A proline in a loop of the target, a DM2 domain-containing protein, marked the site studied here, along with a leucine and a lysine on nearby strands. The binder was a 116-residue nanobody. All structures and effects below were predicted by computation, and none was tested at the bench.

Target sequence: MPTKSDTKPKAAAKPKAAPKAKDGTKVDGLHRPLQPSPELAAVVGDTPLSRSDVVSKLWEHIKANDLQNPADKREILADEKLEKVFGKPKVTMFEMNKLISPHLK

Starting binder: QLQLVESGGGLVQAGGSMRLSCAASGSGDVFYMGWHRQAPGKQRELVAAILNGRLIYDDSVKGRFTISRDNTKNTVYLQMNSLKVEDTAVYYCARSDRENSGPAYWGQGTQVTVSS

Predicted complex (target, then binder):
């Protein structure tokens, strides 16, 4: 019947017992690429990114759009895009780091 | 030189209303005007602001406070309705102009006291 036995690759599929061969799959949390949510992707793009790259791209957006509060530089005053990520119109830069975690999977 | 003069503070009963004004003497291209408050023993916090035309409110005051600006008088206002005892604080006006990327300018503050 099938002269090629391609049908056996029902790929048991759970082998990744954490192989070291795959460089990007064993890095710490700051280096592992994660998929941004749609809301975060509107700011940083929709390709998988490391957490450190996401933070860098957020700061690029913040500075390019003058979103820091001139009366308190630790405070970010969200534009429309960032408000969808944060769920509120203002956050500290420390809160920002916490608020992006649910947006990276 | 830019000076900010706050007015309108005082004593009011809970549920009442009050309007703060902040007049500026300078003539810059305004980038930021905002109201901040500091309650005893707490850090100063943003209440409401106009940043490059965008209105921002702290969640604790949304629906109760309204920031507005009169460009002809170089003045920003804070209309405070449905006041609560928790709104008791010194209220400060702050401003930054587009020509200056340095720190914002601050007023001396006006006391708002909401009694129950």
């Amino acid at each position: 019947m099938p002269t090629k036995s391609d049908t056996k690759p029902k790929a048991a599929a759970k082998p990744k017992a954490a192989p070291k061969a795959k460089d990007g799959t064993k890095v710490d949390g700051l280096h592992r690429p994660l998929q941004p949510s749609p809301e975060l992707a509107a700011v940083v793009g929709d390709t998988p990114l490391s957490r450190s790259d996401v933070v860098s791209k957020l700061w690029e957006h913040i500075k390019a759009n003058d979103l820091q509060n001139p009366a308190d530089k630790r405070e970010i005053l969200a534009d429309e895009k960032l408000e969808k990520v944060f769920g509120k119109p203002k956050v500290t830069m420390f809160e920002m780091n916490k608020l992006i975690s649910p947006h990276l999977k | 030189q830019l000076q900010l003069v706050e007015s309108g503070g005082g004593l009011v009963q809970a549920g009442g209303s009050m309007r703060l004004s902040c007049a500026a003497s300078g003539s810059g291209d305004v980038f930021y005007m905002g109201w901040h408050r500091q309650a005893p023993g707490k850090q100063r916090e943003l209440v409401a602001a106009i940043l490059n035309g965008r209105l921002i409110y702290d969640d604790s005051v949304k629906g109760r406070f309204t920031i507005s600006r009169d460009n002809t008088k170089n003045t920003v206002y804070l209309q405070m309705n449905s006041l609560k005892v928790e709104d008791t604080a010194v209220y400060y006006c702050a401003r930054s102009d587009r020509e200056n990327s340095g720190p914002a300018y601050w007023g001396q503050g006006t006391q708002v006291t909401v009694s129950s």

Numbering ran sequentially along each chain, not by an antibody scheme. At the start, the binder's CDR1 and CDR3 loops met target Pro70 and Ala71, while CDR2 lay along target Leu77 and reached Lys90.

The first variant combined L51I, S96L and A104E, which likely disfavored complex formation by a wide margin. Binder Leu51, Ser96 and Ala104 had rested against target Leu77, Pro70 and Ala71, respectively. The variant had no reliable pose. Larger side chains may have crowded the target loop, but no single mutation could be blamed.

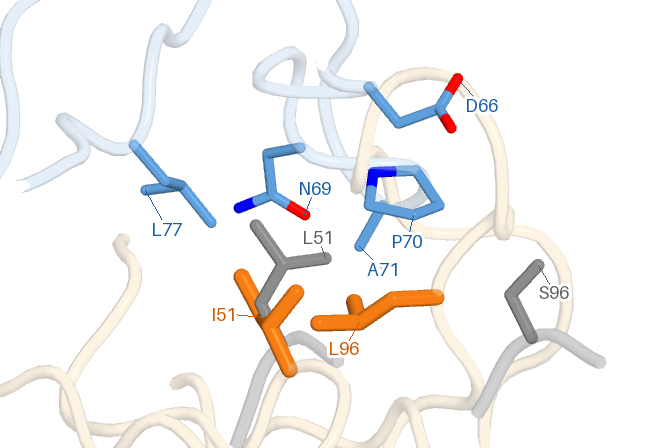
L51I and S96L laid onto the earlier pose near target Pro70 and Leu77, with old side chains gray, new ones orange and target residues blue. In every panel, a dashed line is a polar contact in that particular model; the text follows the consensus of the predictions, so the two can differ.

With the starting design as the baseline, R54K lowered predicted affinity. Arg54 in CDR2 had hydrogen-bonded to the backbone of target Leu77 and Ala78 and leaned on Asp79. Lysine's contacts could not be established, but it kept the charge, suggesting that arginine's broad, hydrogen-donating guanidinium group mattered.

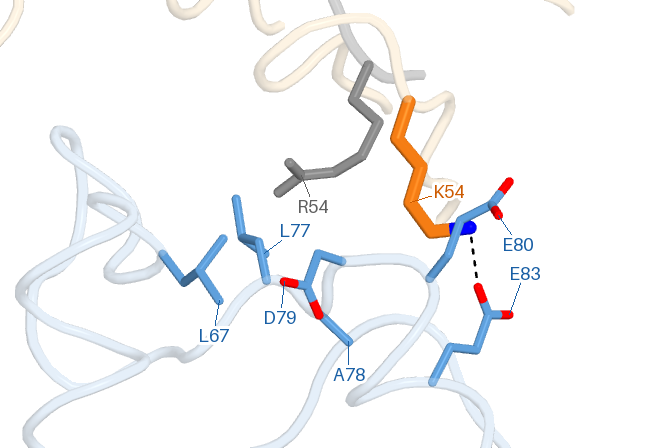
R54K near target Leu77, Ala78, Asp79 and Glu83.

When the binder took on R54H instead, the predicted result was a loss of binding. No dependable pose emerged. Histidine, shorter and mostly neutral, probably could not reach the target backbone as arginine had.

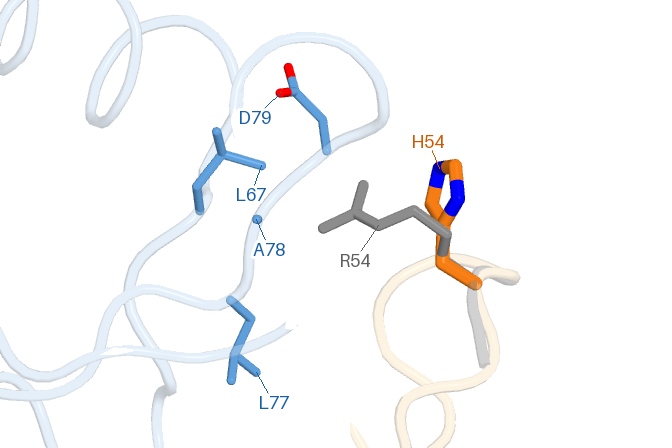
R54H laid onto the earlier pose near target Leu77, Ala78 and Asp79.

Y32D likely disfavored complex formation. Tyr32 in CDR1 had hydrogen-bonded to target Asn69 and covered Asn69, Pro70 and Ala71. The variant's placement was uncertain, but a short, charged aspartate seemed a poor substitute for a ring lying across a partly nonpolar loop.

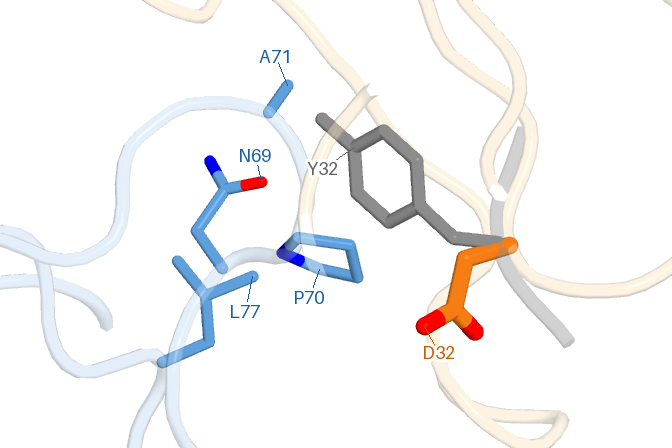
Y32D laid onto the earlier pose near target Asn69, Pro70 and Ala71.

Against the starting design, I56L, D58M and S96F together sharply lowered predicted affinity. Binder Ile56 had touched target Leu77, Asp58 had formed a salt bridge with target Lys90, and Ser96 had met target Pro70. The set removed a charge and reshaped side chains at once, and without a trustworthy pose those effects stayed entangled.

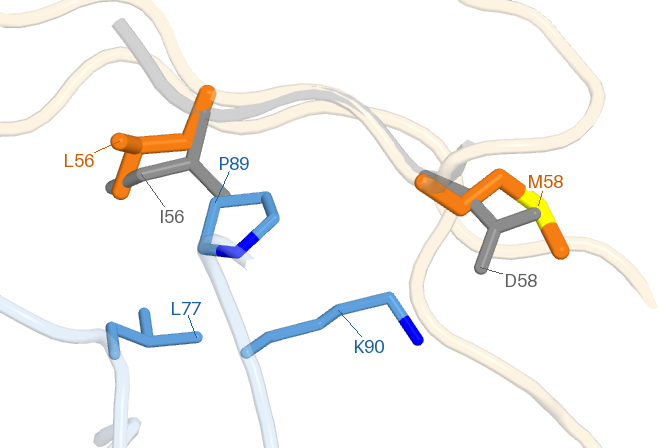
I56L and D58M laid onto the earlier pose near target Leu77, Pro89 and Lys90.

Taking on A104P gave a predicted improvement in binding. This CDR3 position touched target Ala71 both before and after. Elsewhere, binder Leu46 gained contact with target Leu77, and binder Asp59 with target Pro89. Proline restricts the backbone and may have adjusted how the nanobody sat, though its own contact did not explain the gain. A104P was carried forward.

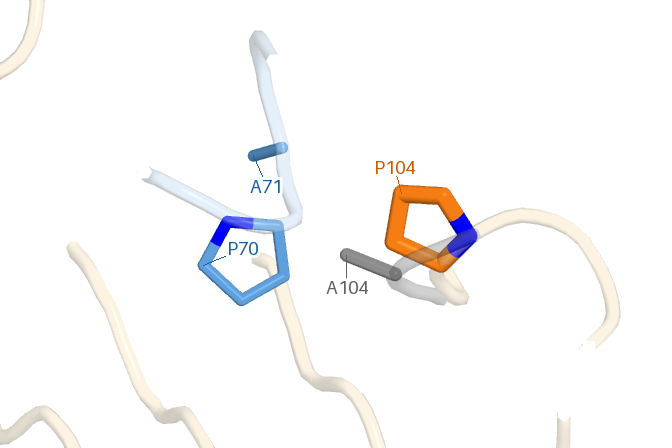
A104P beside target Pro70 and Ala71.

L51M, N52R and D58E, all in CDR2, likely disfavored complex formation. In the best design so far, Leu51 nestled among target Leu67, Pro70 and Leu77, Asn52 grazed target Asp66, and Asp58 paired with target Lys90. Each replacement was longer and may have fitted less well, but the new contacts were unresolved.

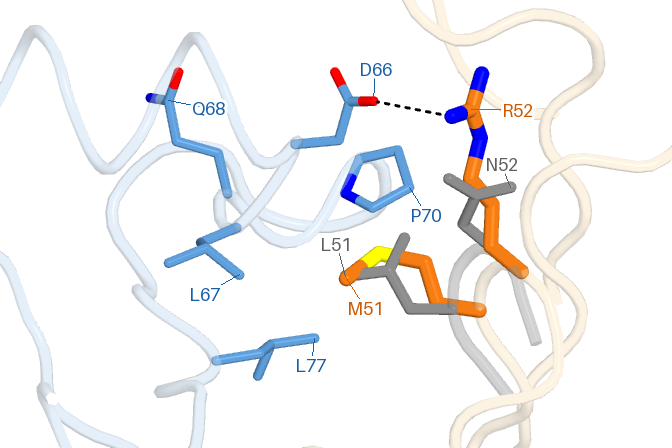
L51M and N52R near target Asp66, Leu67, Pro70 and Leu77.

Relative to the best design so far, F31K, Y32Q and R54M greatly lowered computed affinity. Binder Phe31 had lain against target Asp66 and Pro70. Its ring was removed along with that of Tyr32 and the hydrogen-bonding tip of Arg54, plausibly loosening the hold on both the target loop and the neighboring strand. No credible pose remained.

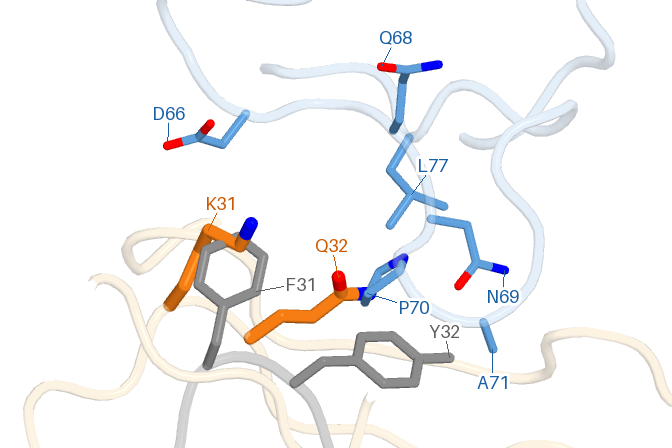
Y32Q and F31K near target Asp66, Asn69, Pro70 and Ala71.

With G102S, the expected result was essentially no change in binding. Neither glycine nor serine at this CDR3 position kept a steady contact with the target, which fitted the neutral outcome. Glycine was retained.

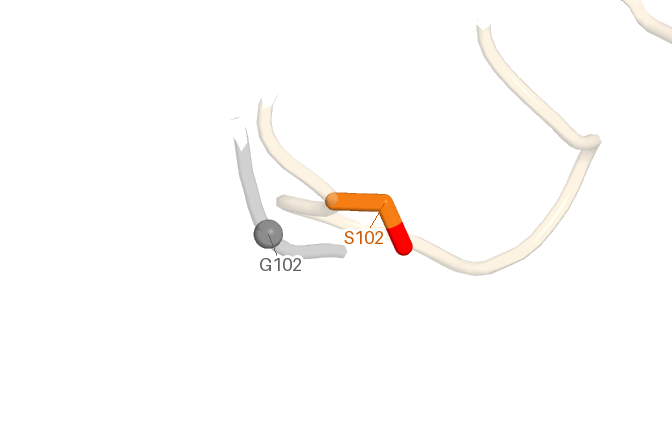
G102S, with no target residue close enough to be drawn.

L51D likely disfavored complex formation strongly. Binder Leu51 had occupied the nonpolar patch formed by target Leu67, Pro70 and Leu77. Aspartate could not be placed with confidence. Burying its charge there, close to target Asp66, would presumably have been costly.

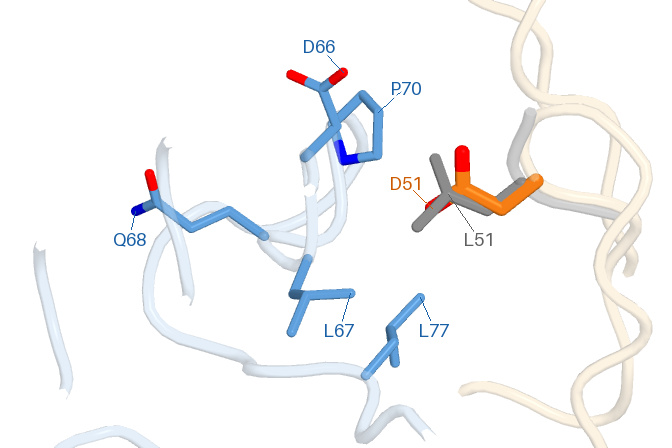
L51D laid onto the earlier pose near target Asp66, Leu67, Pro70 and Leu77.

Compared with the best design so far, Y32F, R54K and D58N lowered predicted affinity steeply. The original residues had made polar contacts with target Asn69, the backbone of Leu77 and Ala78, and Lys90, respectively. Although each swap was conservative, together they removed a hydroxyl, a guanidinium group and a negative charge, and the variant found no convincing pose.

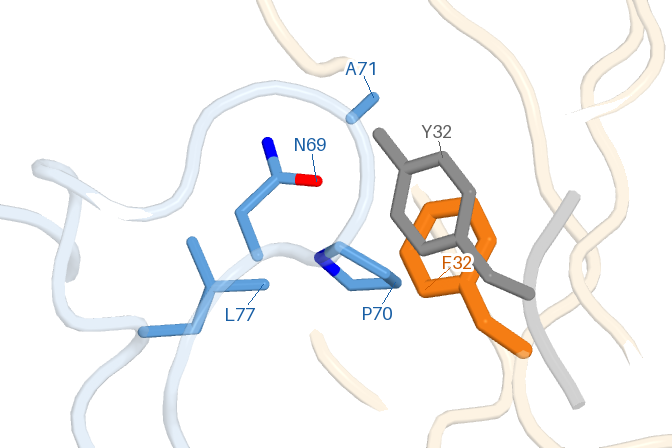
Y32F near target Asn69, Pro70, Ala71 and Leu77.

When the Pro104 binder took on R54K alone, the modelled result was again a loss of binding, with no settled pose. The agreement across both backgrounds supported the inference that positive charge could not stand in for arginine's hydrogen bonds to the target backbone.

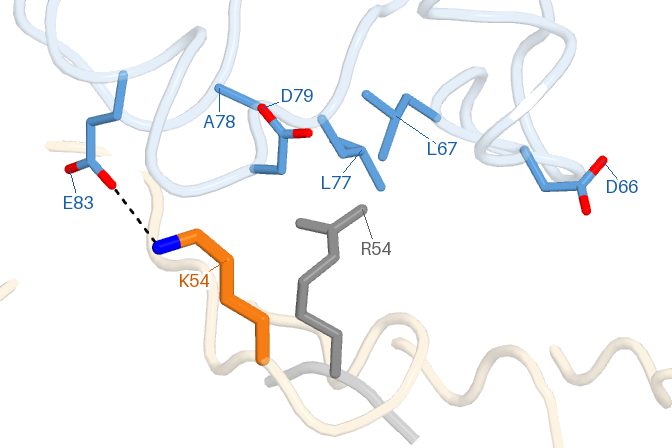
R54K beside target Leu77, Ala78, Asp79 and Glu83.

F31Y, L51W and R54Y together likely disfavored complex formation severely. Binder Phe31 had touched target Asp66 and Pro70, Leu51 had sat in the nonpolar patch, and Arg54 had bonded to the target backbone. The new contacts could not be determined. Tryptophan may have overfilled the patch and tyrosine at 54 may have missed arginine's hydrogen bonds, but the three effects could not be separated.

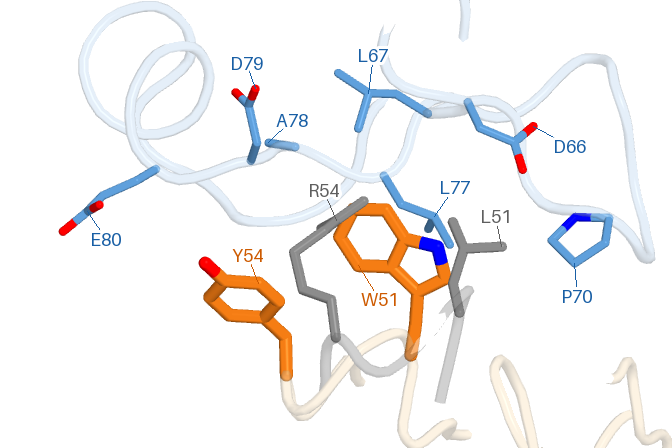
L51W and R54Y near target Leu67, Pro70, Leu77, Ala78 and Asp79.

With the best design so far as the baseline, F31L kept predicted affinity about the same. Leucine kept the contact with target Asp66 but lost the one with Pro70, so the binder seemed not to depend on an aromatic ring at this CDR1 position. Phe31 stayed in the design.

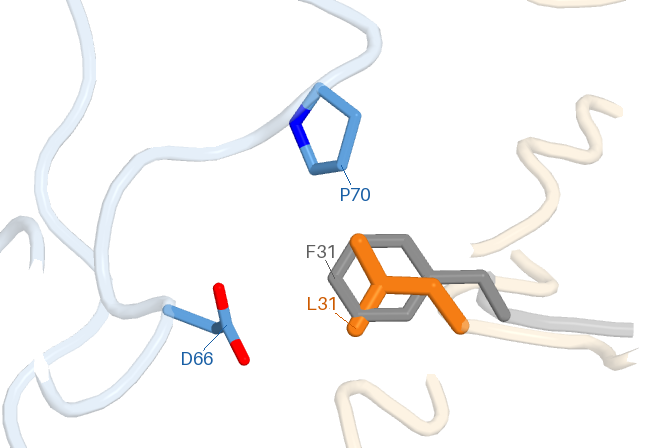
F31L beside target Asp66 and Pro70.

Taking on I56L alone produced a large predicted loss of binding. Binder Ile56 had pressed against target Leu77, and the leucine variant had no reliable placement. The two side chains are isomers, so isoleucine's branching next to the backbone may have mattered, although the contacts did not explain so large a drop.

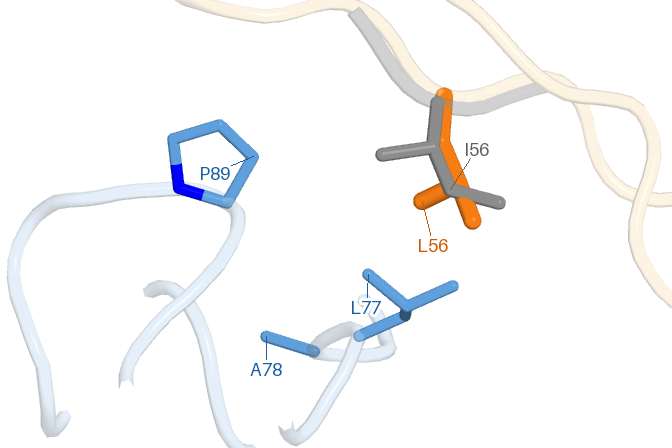
I56L near target Leu77, Ala78 and Pro89.

D58E on its own likely disfavored complex formation. Glutamate preserved the charge with which binder Asp58 had engaged target Lys90, yet the pose became uncertain. Its extra methylene may have put the carboxylate out of position for the salt bridge.

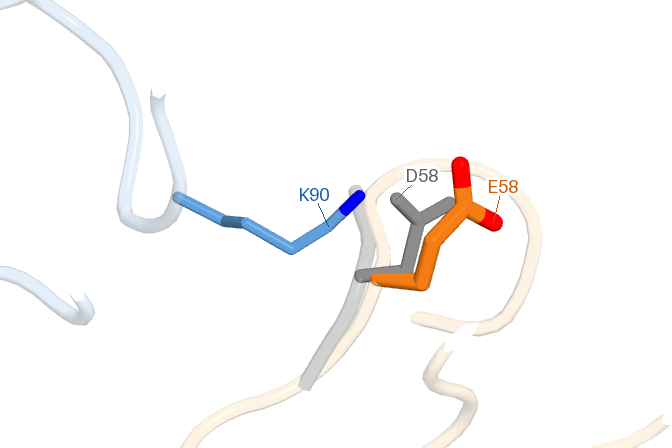
D58E beside target Lys90.

Against the best design so far, D58N greatly lowered predicted affinity, and also left the pose unresolved. Asparagine has nearly the shape of aspartate but cannot form a salt bridge with target Lys90. Read alongside D58E, this suggested that charge mattered most here and length came second.

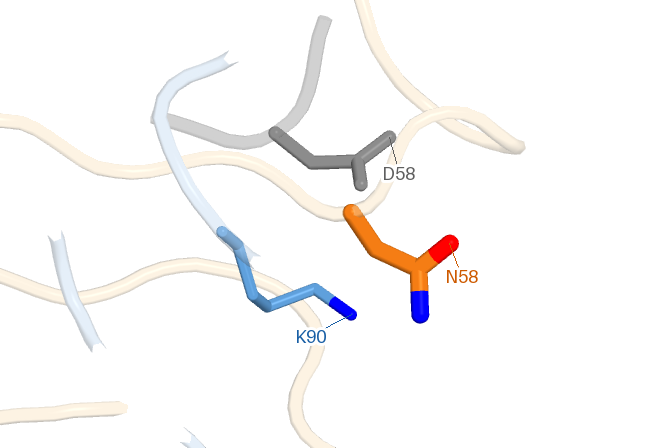
D58N beside target Lys90.

When the binder took on L51H, the predicted result was an improvement in binding. Histidine kept leucine's contacts with target Leu67 and Leu77, gave up Pro70, and added a hydrogen bond to the backbone of Asp66. A mostly neutral ring able both to pack and to donate a hydrogen bond may have suited this patch in a way aspartate could not.

Elsewhere, binder Tyr32 reached target Leu77, binder His36 met target Ala71, and binder Asn52 hydrogen-bonded to the backbone of target Asn65. Target Leu77 lost its contacts with binder Leu46 and Ile56 and its backbone hydrogen bond to Arg54. L51H was carried forward with A104P.

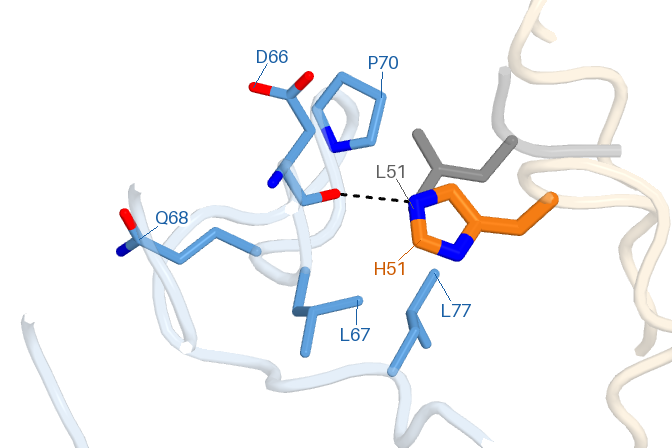
L51H near target Asp66, Leu67, Pro70 and Leu77.

Added to that binder, S101P, P103V and P104A in CDR3 likely favored complex formation by a wide margin. Ser101 and Pro103 had made no steady target contact, whereas Pro101 rested on target Asp66 and Val103 brushed target Pro70. The restored Ala104 touched target Pro70 and Ala71, as Pro104 had in the preceding design.

The backbone of binder Gly102 gained a hydrogen bond to target Lys73, and binder Ile56 returned to target Leu77. Binder Phe31 left target Pro70, and binder Asn52 lost its bond to target Asn65. Relocating the prolines may have reshaped CDR3 to fit the target loop, but no mutation could be credited alone. All three were kept.

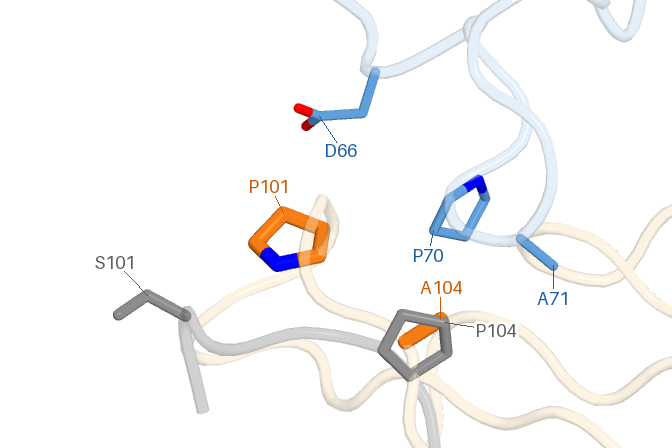
P104A and S101P near target Asp66, Pro70 and Ala71.

This variant was the best overall, differing from the start by L51H, S101P and P103V. It was predicted to bind far better than the starting design, with moderate confidence in the modelled interface.

Final binder: QLQLVESGGGLVQAGGSMRLSCAASGSGDVFYMGWHRQAPGKQRELVAAIHNGRLIYDDSVKGRFTISRDNTKNTVYLQMNSLKVEDTAVYYCARSDRENPGVAYWGQGTQVTVSS

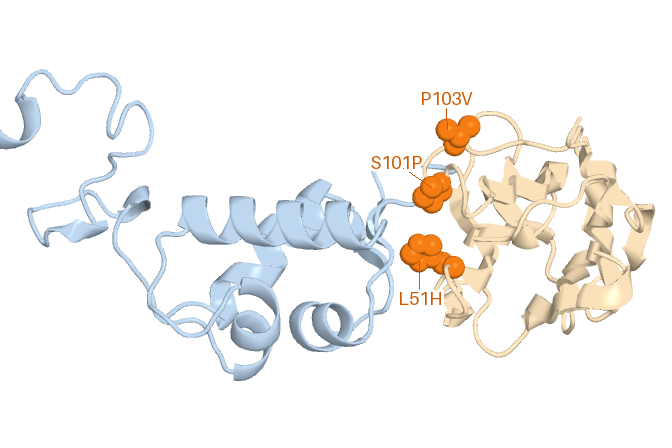
The whole final complex, with the target pale blue, the binder pale orange and side chains that differ from the start as orange spheres.

Overall, the predictions favored a binder that held the target's Pro70 loop, Leu77 and Lys90 together. In CDR2, that meant histidine at 51 to combine packing with a backbone hydrogen bond, and arginine at 54 to bond to the backbone of target Ala78 and, in the final model, pair with Glu83. It also meant isoleucine at 56 against target Leu77 and a short, negative aspartate at 58 facing target Lys90. Over the loop, they favored tyrosine at binder position 32 and a CDR3 carrying Pro101, Val103 and Ala104 as a set, while position 31 accepted phenylalanine or leucine.

The predictions argued against aspartate at binder positions 32 and 51 and, less directly, against bulk at 96, which was tried only alongside other mutations. They also warned against treating similar residues as interchangeable in CDR2, where lysine at 54, leucine at 56, and glutamate or asparagine at 58 each weakened modelled binding.